A tryptophan on a beta strand sits among the residues that this 71-residue minibinder is modelled to grip. It belongs to the target, a spermine/spermidine acetyltransferase from Erysipelotrichales. Every structure and outcome here comes from computation, with nothing measured at the bench.

Target sequence: MLKYRRIYELDDELYDFHLRQKQYYLLEGTVPTKEYIIEQMDNPEGFDEKDHYIKKIYYNEKMVALIDYQIGYRFSMKHDNSCLWIGLFLVDESWQRKGIGKEIMEFMIDEYKETCSTVQLACIKENLKGLCFWEKLGFKEIDVKRCGNLEVRVLEKGI

Starting binder: SVNLAMYQYRLIERMKRLIEESGGNAEEVAALISRDEYLSLLDIRADPPQRYTEEERRIVEFAIAAYEQYR

Structure prediction before any mutation:
């Protein structure tokens, strides 16, 4: 059974988790320094912490995944309050292809289906495995955008 | 997945800082904007985030205009 724990700050376990995600950071073209991770966990000026969730996900006391998501229209590409925006979703490389990502997303959809009508995210164009994962879960591309030097596909699923 | 929405807001914040530090000098601002940043500013103009303020719009438009004039 997966256990979800909301966090607010970087600790050694989370830092080590990010360091293990080597393929993701190669695709992003970024070194996950502590400063980089803290910046991504923070909120822009004028945003409310209550709408930003960062959760560690455990299986048998081991951290197997991380999900960072935001609710509210300031984060959605459709500009509405009923969108669940996934900022970052990582399943540990050694736990991939075991159905954990699907289980997490099914939990998230069930948890938020009464308050959100869609789930949105941006997937790096070259992340073919990620794109396949989201497509199998019923996500569809609604746009293509630039994120620094990256091209990303904006994906959406109705819930 | 990568947090596109947070990137866009951080980019606007960076443009605001560049404009303030240059005293509104378009050529100085343009010199500090990368091509990738310019393309992202065009995305923001085309599909702005919700609650996109008039100040934020002015910042984005100034940065785009500066880049197009001097770069």
């Amino acid at each position: 059974m997966l256990k979800y724990r909301r966090i607010y700050e970087l600790d050694d376990e989370l830092y080590d988790f990010h360091l293990r995600q080597k393929q993701y950071y190669l695709l992003e073209g970024t070194v996950p320094t502590k400063e980089y991770i803290i910046e991504q966990m923070d909120n822009p000026e004028g945003f409310d912490e209550k709408d930003h969730y960062i959760k560690k996900i455990y299986y048998n006391e081991k951290m197997v995944a991380l999900i960072d998501y935001q609710i509210g229209y300031r984060f959605s590409m459709k500009h509405d309050n009923s969108c669940l925006w996934i900022g970052l979703f990582l399943v540990d490389e050694s736990w991939q292809r075991k159905g954990i990502g699907k289980e997490i997303m099914e939990f998230m959809i069930d948890e938020y289906k009464e308050t959100c009508s869609t789930v949105q995210l941006a997937c790096i164009k070259e992340n073919l495995k990620g794109l396949c994962f989201w497509e199998k879960l019923g996500f569809k591309e609604i746009d293509v955008k630039r994120c620094g030097n990256l091209e990303v596909r904006v994906l959406e699923k109705g819930i | 997945s990568v947090n596109l929405a947070m990137y866009q807001y951080r980019l606007i914040e960076r443009m605001k800082r560049l404009i303030e530090e240059s005293g509104g000098n378009a050529e100085e601002v343009a010199a500090l904007i990368s091509r990738d940043e310019y393309l992202s500013l065009l995305d923001i103009r085309a599909d702005p985030p919700q609650r996109y303020t008039e100040e934020e719009r002015r910042i984005v438009e100034f940065a785009i205009a500066a880049y197009e004039q001097y770069r």

In the starting model, the binder's V2 and N3 form backbone hydrogen bonds with target A122 and G87. Its L4 rests against the tryptophan, W85, and its first helix runs on past target P44 and F47. The third helix meets target K145 to N149, while a later loop and the fourth helix reach target R74. Each mutant is made from the best design so far and compared with it.

Does the L4E and D43Q mutant enhance binding to the target?

Result: No, predicted binding falls. Binder L4 lay against target W85, A122, K145, C147 and V152. The mutant docks differently, with E4 near the like-charged target E39. Binder Q43 only grazes target E45, where D43 touched K145 and hydrogen bonded to the R146 backbone. A charge probably suits the leucine's largely nonpolar surroundings poorly, though either change could be responsible.

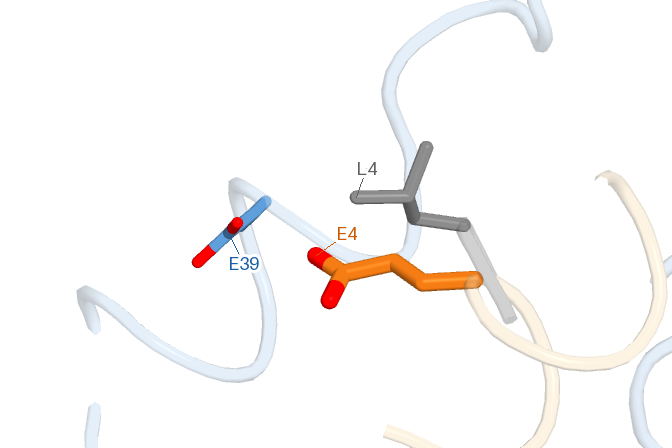
L4E near target E39, with the old binder laid onto the new pose, the old side chain gray, the new one orange and the target residue blue. Here and below, any dashes link polar atoms that lie close in one sampled model; a bond that most other predictions lack is treated as absent in the text.

Could L4T with E56I weaken the interaction?

Result: Yes, it is predicted to weaken greatly. No reliable pose emerges. Threonine is shorter and more polar than leucine, so it may fill the space beside target W85 poorly, and isoleucine cannot make binder E56's salt bridge to target R74. The two effects cannot be separated.

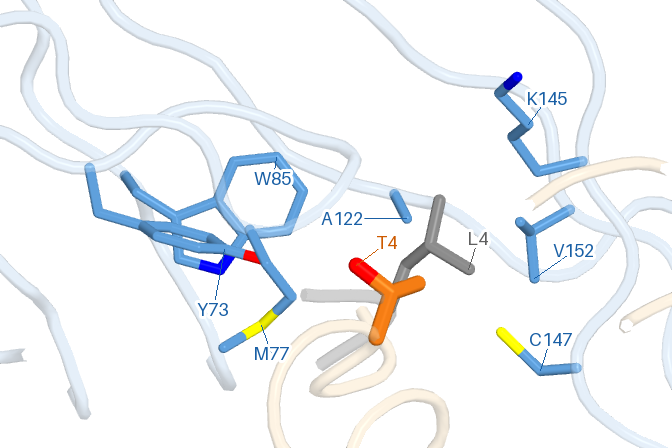
L4T with target Y73, M77, W85, A122, K145, C147 and V152.

What is the expected outcome of V2L with D36Q?

Result: Probably diminished binding. Binder V2 nestled among target A122, I124, C147 and V152, and binder D36 formed a salt bridge with target R146. Leucine branches farther from the backbone than valine, and glutamine has no charge. Either might matter, but the mutant's placement is too uncertain to say.

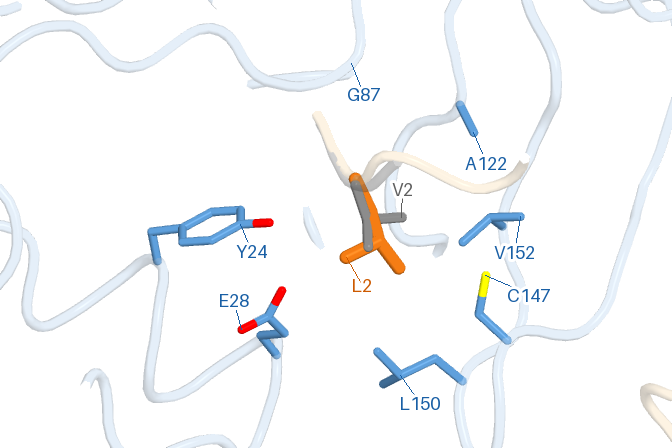
V2L with target Y24, E28, G87, A122, C147, L150 and V152.

How's binding affected by V2E with Y7W?

Result: Very negatively, in the prediction. The binder has no well-defined position. V2E puts a charge where valine touched nonpolar target side chains. Y7W enlarges a ring that lay on target C147 and G148, and removes the hydroxyl of a residue that hydrogen bonded to the G148 backbone. Both are plausible causes.

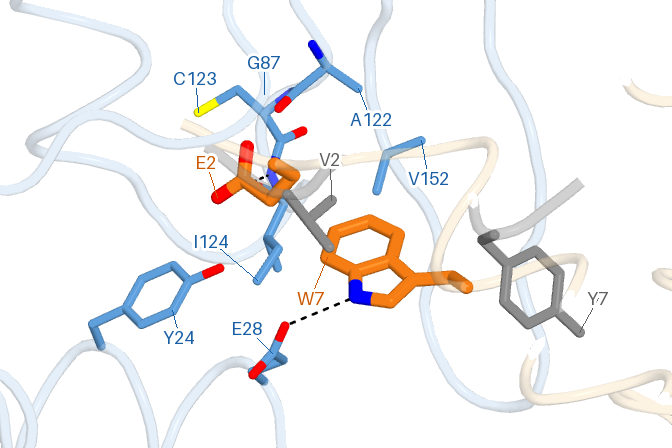
V2E and Y7W with target Y24, E28, G87, A122, C123, I124 and V152.

How do R10L and S40N alter the way the binder recognises the target?

Result: Predicted recognition improves, and both changes carry forward. Binder R10 touched target P44 and hydrogen bonded to the E39 backbone, whereas L10 leans on E39. Binder S40 only skimmed target R146 to G148, but N40 rests against R146 and hydrogen bonds to the G148 backbone.

Elsewhere, binder L4 loses target V152, D43 loses K145, and D36 loses its salt bridge to R146. The longer amide's reach may help outweigh these losses, but neither change can take sole credit.

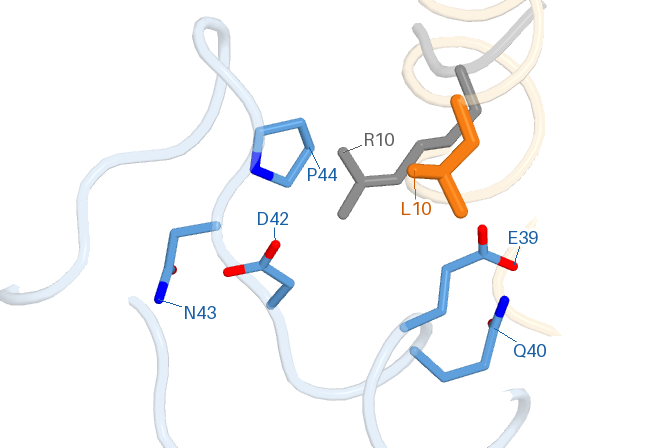
R10L with target E39, Q40, D42, N43 and P44.

Does the L4F and D36E mutant bind less or more avidly than the best design so far?

Result: Far less avidly, by prediction. Binder L4 was surrounded by target F75, W85, A122, K145 and C147, while binder D36 touched target N149. Both replacements are larger, so crowding is possible, but there is no dependable pose in which to check.

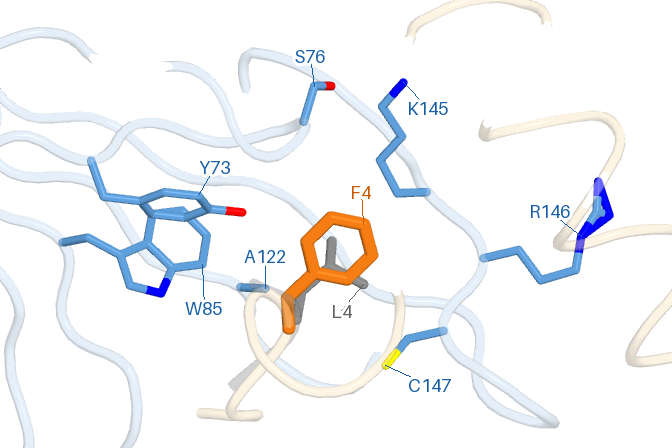
L4F with target Y73, S76, W85, A122, K145, R146 and C147.

Does Y9N enhance binding?

Result: No, it reduces predicted binding. The binder's tyrosine spanned target P44 and F47, and asparagine keeps only P44. Binder N3 also loses its hydrogen bond to target W85, and L4 parts from target F75. A broad aromatic ring likely suits this proline and phenylalanine surface, and may steady the start of the helix too.

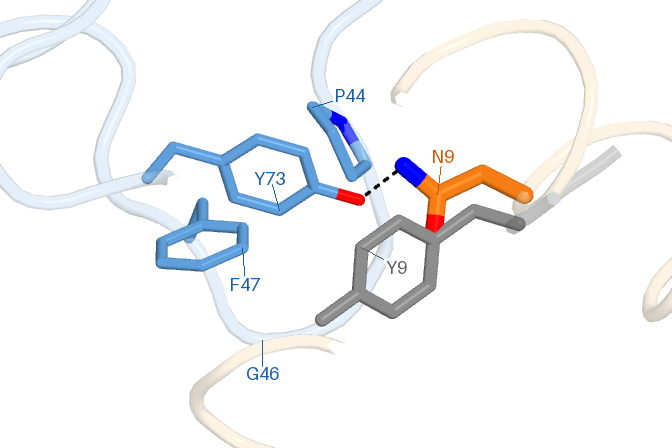
Y9N with target P44, G46, F47 and Y73.

Could D36S weaken the interaction?

Result: Yes, severe weakening is predicted. Binder D36 was touching only target N149, yet with serine there the binder can no longer be placed reliably. That modest contact does not explain so large an effect.

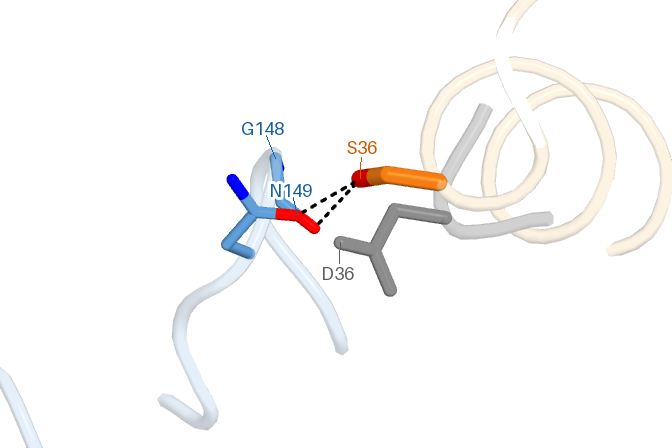
D36S with target G148 and N149.

What should we expect from Q8E with R51A?

Result: Binding is expected to diminish. Binder Q8 lay against target F75, while E8 just brushes M77. Binder R51 both touched and hydrogen bonded to target Y73, while A51 makes a backbone hydrogen bond to R74. Binder M6 and Q50 gain contacts, but L4 loses target F75 and A122, and Y9 loses F47. Looser packing around the target's aromatic residues may be the pair's shared cost.

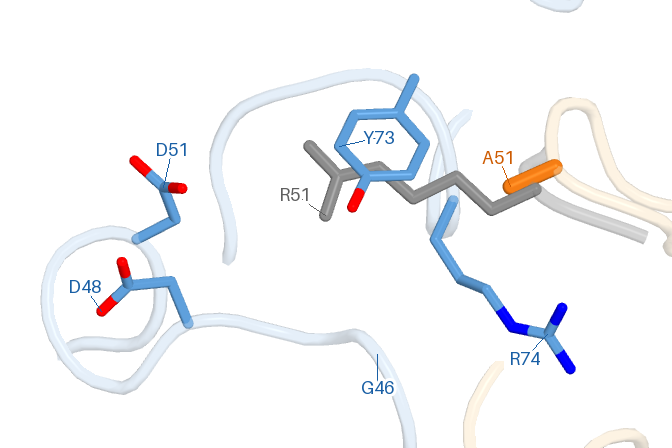
R51A with target G46, D48, D51, Y73 and R74.

How's binding affected by R51Q?

Result: Negatively, as modelled. The binder gives up its packing and hydrogen bond with target Y73, and the glutamine scarcely reaches target R74. This change stands alone, so it suggests that arginine's length and flat guanidinium group are useful here in a way a shorter amide cannot match.

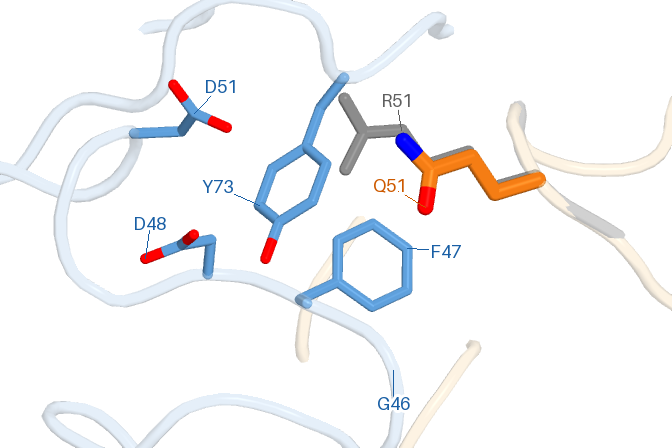
R51Q with target G46, F47, D48, D51 and Y73.

How does N40D alter recognition of the target?

Result: Predicted recognition worsens sharply. The binder's aspartate keeps a hydrogen bond to the target G148 backbone and forms a salt bridge with R146, and binder M6, Y7 and Y9 gain contacts. However, binder S1 loses target L121, V2 loses C147, and D43 loses its hydrogen bond to the R146 backbone. One reading is that the new charge pair shifts the binder at the expense of more valuable contacts.

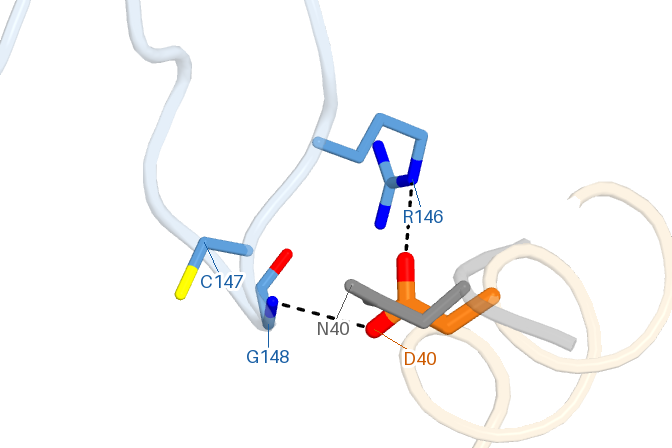
N40D with target R146, C147 and G148.

Is the E13A and D43E mutant a less or more avid binder?

Result: It is predicted to bind about equally well, and neither change is kept. Binder E13 touched target P44, while alanine has no consistent partner. Binder E43 preserves the hydrogen bond to the target R146 backbone, with packing against R146 replacing a salt bridge. Both changes seem tolerated, although opposing effects could be cancelling.

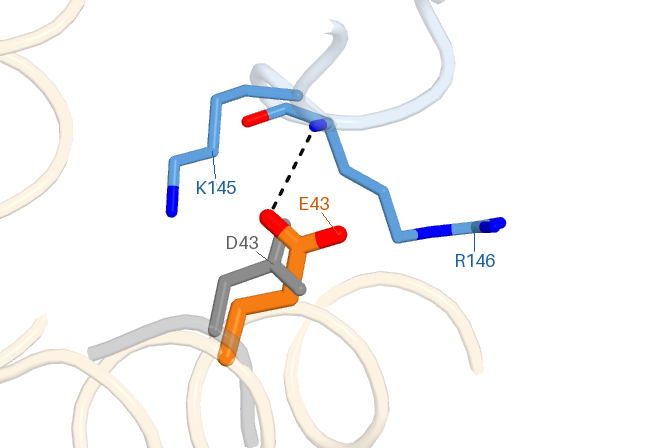
D43E with target K145 and R146.

Does Y9R enhance binding?

Result: No, predicted binding drops steeply. The binder loses the ring that covered target P44 and F47, and no trustworthy pose remains. As with asparagine, a polar side chain appears to be a poor substitute for that aromatic surface, even when it has ample length.

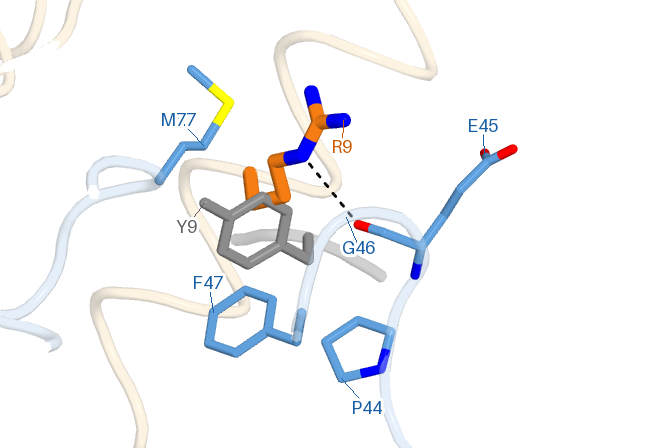
Y9R with target P44, E45, G46, F47 and M77.

Could L4F on its own weaken the interaction?

Result: Yes, it is expected to weaken it greatly. The binder again finds no clear placement, so L4F needs no help from D36E to do this damage. Phenylalanine is hydrophobic, but its rigid ring probably fits badly where leucine sat among target F75, W85, A122, K145 and C147.

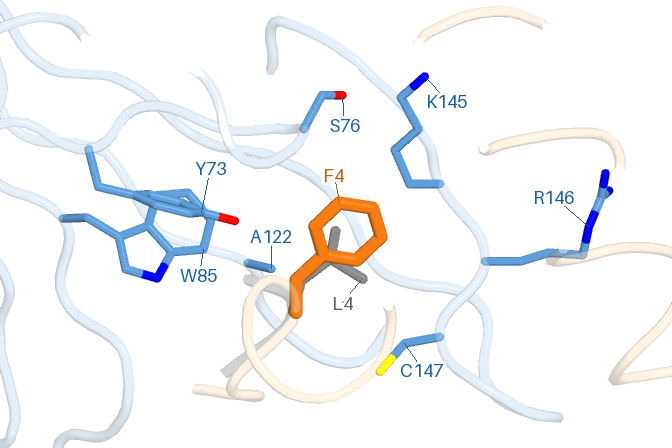
L4F alone, with target Y73, S76, W85, A122, K145, R146 and C147.

What is the expected outcome of V2I?

Result: Binding is expected to improve, and the change is kept. Binder I2 retains valine's backbone hydrogen bond with target A122 and its packing against A122, I124 and C147, and now reaches E28 as well. Binder D47 also gains a hydrogen bond to the target S76 backbone.

Isoleucine adds a carbon while keeping valine's branch next to the backbone, which may extend the fit without disturbing it. Leucine lacks that branch, though it was only tried alongside D36Q.

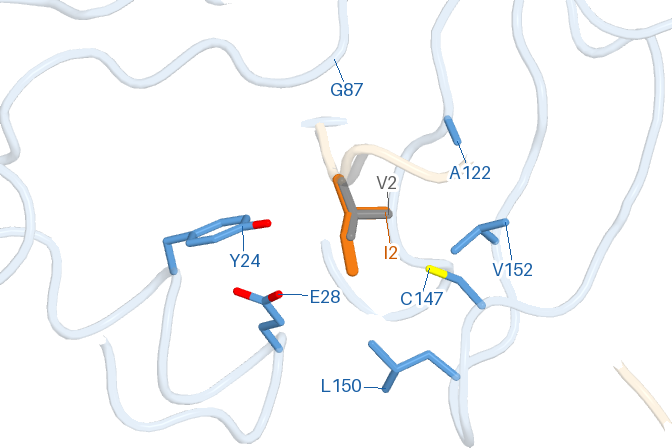
V2I with target Y24, E28, G87, A122, C147, L150 and V152.

How's binding affected by Y9F with L32G?

Result: Very negatively, according to the model. The binder adopts another pose, with F9 against target K145 and R146, where Y9 had met P44, F47 and Y73. Binder position 32 has no lasting target contact before or after, but glycine could destabilise the second helix. The missing tyrosine hydroxyl therefore cannot be singled out.

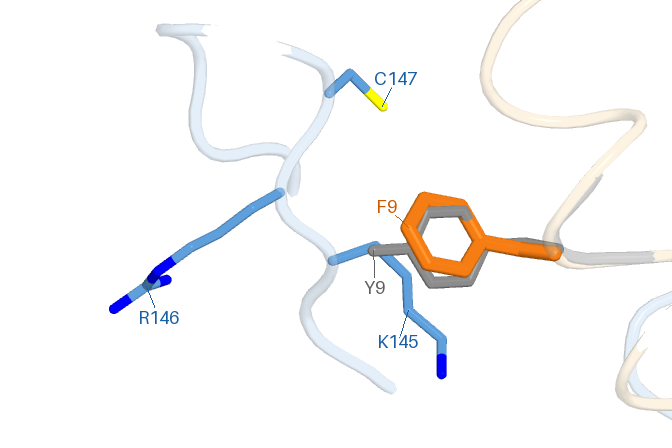
Y9F with target K145, R146 and C147, the old binder laid onto the new pose.

How do L10K and D36G alter recognition?

Result: Predicted recognition improves greatly, and both changes carry forward. Binder K10 lies against target E39 as leucine did, and adds a salt bridge to it. Lysine's hydrocarbon stem and charged tip plausibly suit both jobs. Binder G36 retains only a faint contact with target N149.

Further along the interface, binder N3 gains a hydrogen bond to target Q70, Y9 gains one to the R74 backbone, and L4 trades target F75 for M77. Binder M6 and Q8 let go of target Q40 and F75. The salt bridge is an attractive explanation, but glycine's share is unknown.

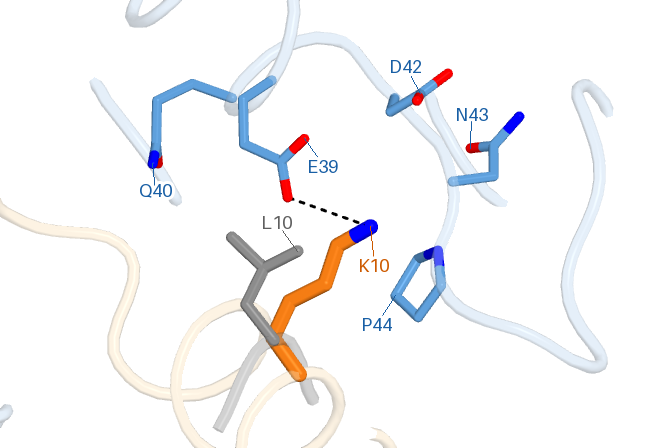
L10K with target E39, Q40, D42, N43 and P44.

Does the G36I and D43E mutant bind less or more avidly than the best design so far?

Result: Much less avidly, as computed. Binder I36 now presses against target G148 and N149. Binder E43 keeps the hydrogen bond to the target R146 backbone but shifts its packing from K145 to R146. Binder N3, L4 and P48 lose target Q70, M77 and K78 respectively, and although binder N40 and D47 gain packing, D47 approaches the like-charged target D143. D43E seemed tolerated earlier, so suspicion falls on bulk at position 36, but that was in a different background.

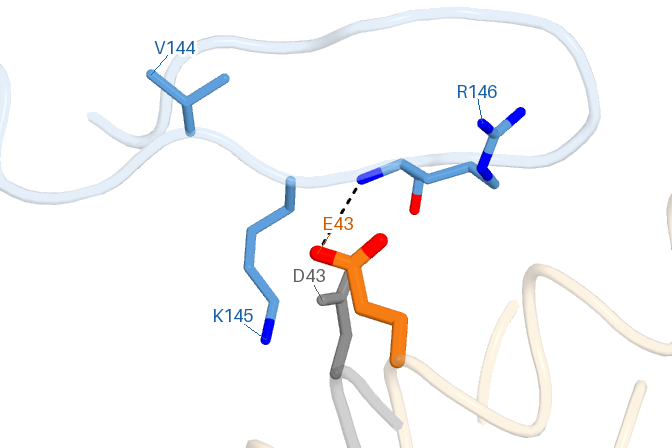
D43E with target V144, K145 and R146.

The best design overall is the one produced by L10K and D36G. It differs from the start by V2I, R10K, D36G and S40N, has a confidently modelled interface, and is predicted to bind far better.

Final binder: SINLAMYQYKLIERMKRLIEESGGNAEEVAALISRGEYLNLLDIRADPPQRYTEEERRIVEFAIAAYEQYR

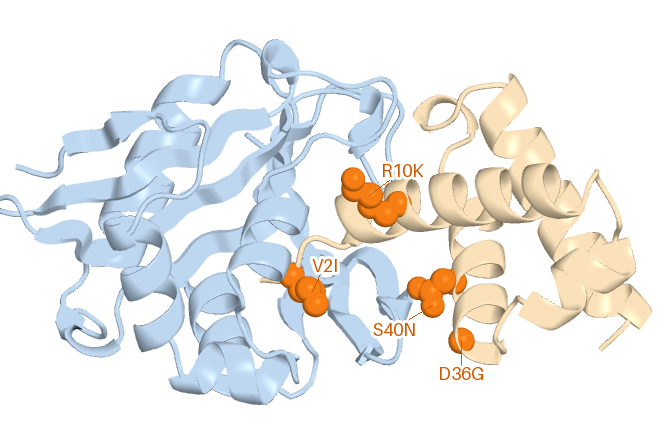
The whole final complex, with the target pale blue, the binder pale orange and side chains that differ from the start as orange spheres.

For this target, the predictions favor a closely fitted binder N terminus, with positions 2 and 3 pairing backbone to backbone with target A122 and G87. They prefer a beta-branched hydrophobic residue at 2, isoleucine over valine, and leucine at 4 against target W85. Along the first helix, they favor tyrosine at 9 over target P44 and F47, and lysine at 10 beside target E39, the latter tested only together with glycine at 36. Farther on, they favor neutral asparagine at 40 against target R146 and G148, and a long arginine at 51 near target Y73 and R74.

The clearest binder changes to avoid are those that lower predicted binding on their own: phenylalanine at 4, asparagine or arginine at 9, serine at 36, aspartate at 40 and glutamine at 51. Paired changes also caution against glutamate at 2 or 4, threonine at 4, glycine at 32 and bulk at 36. An added salt bridge accompanies both a large predicted gain and a large predicted loss, so judge each new contact by what happens to the rest of the interface.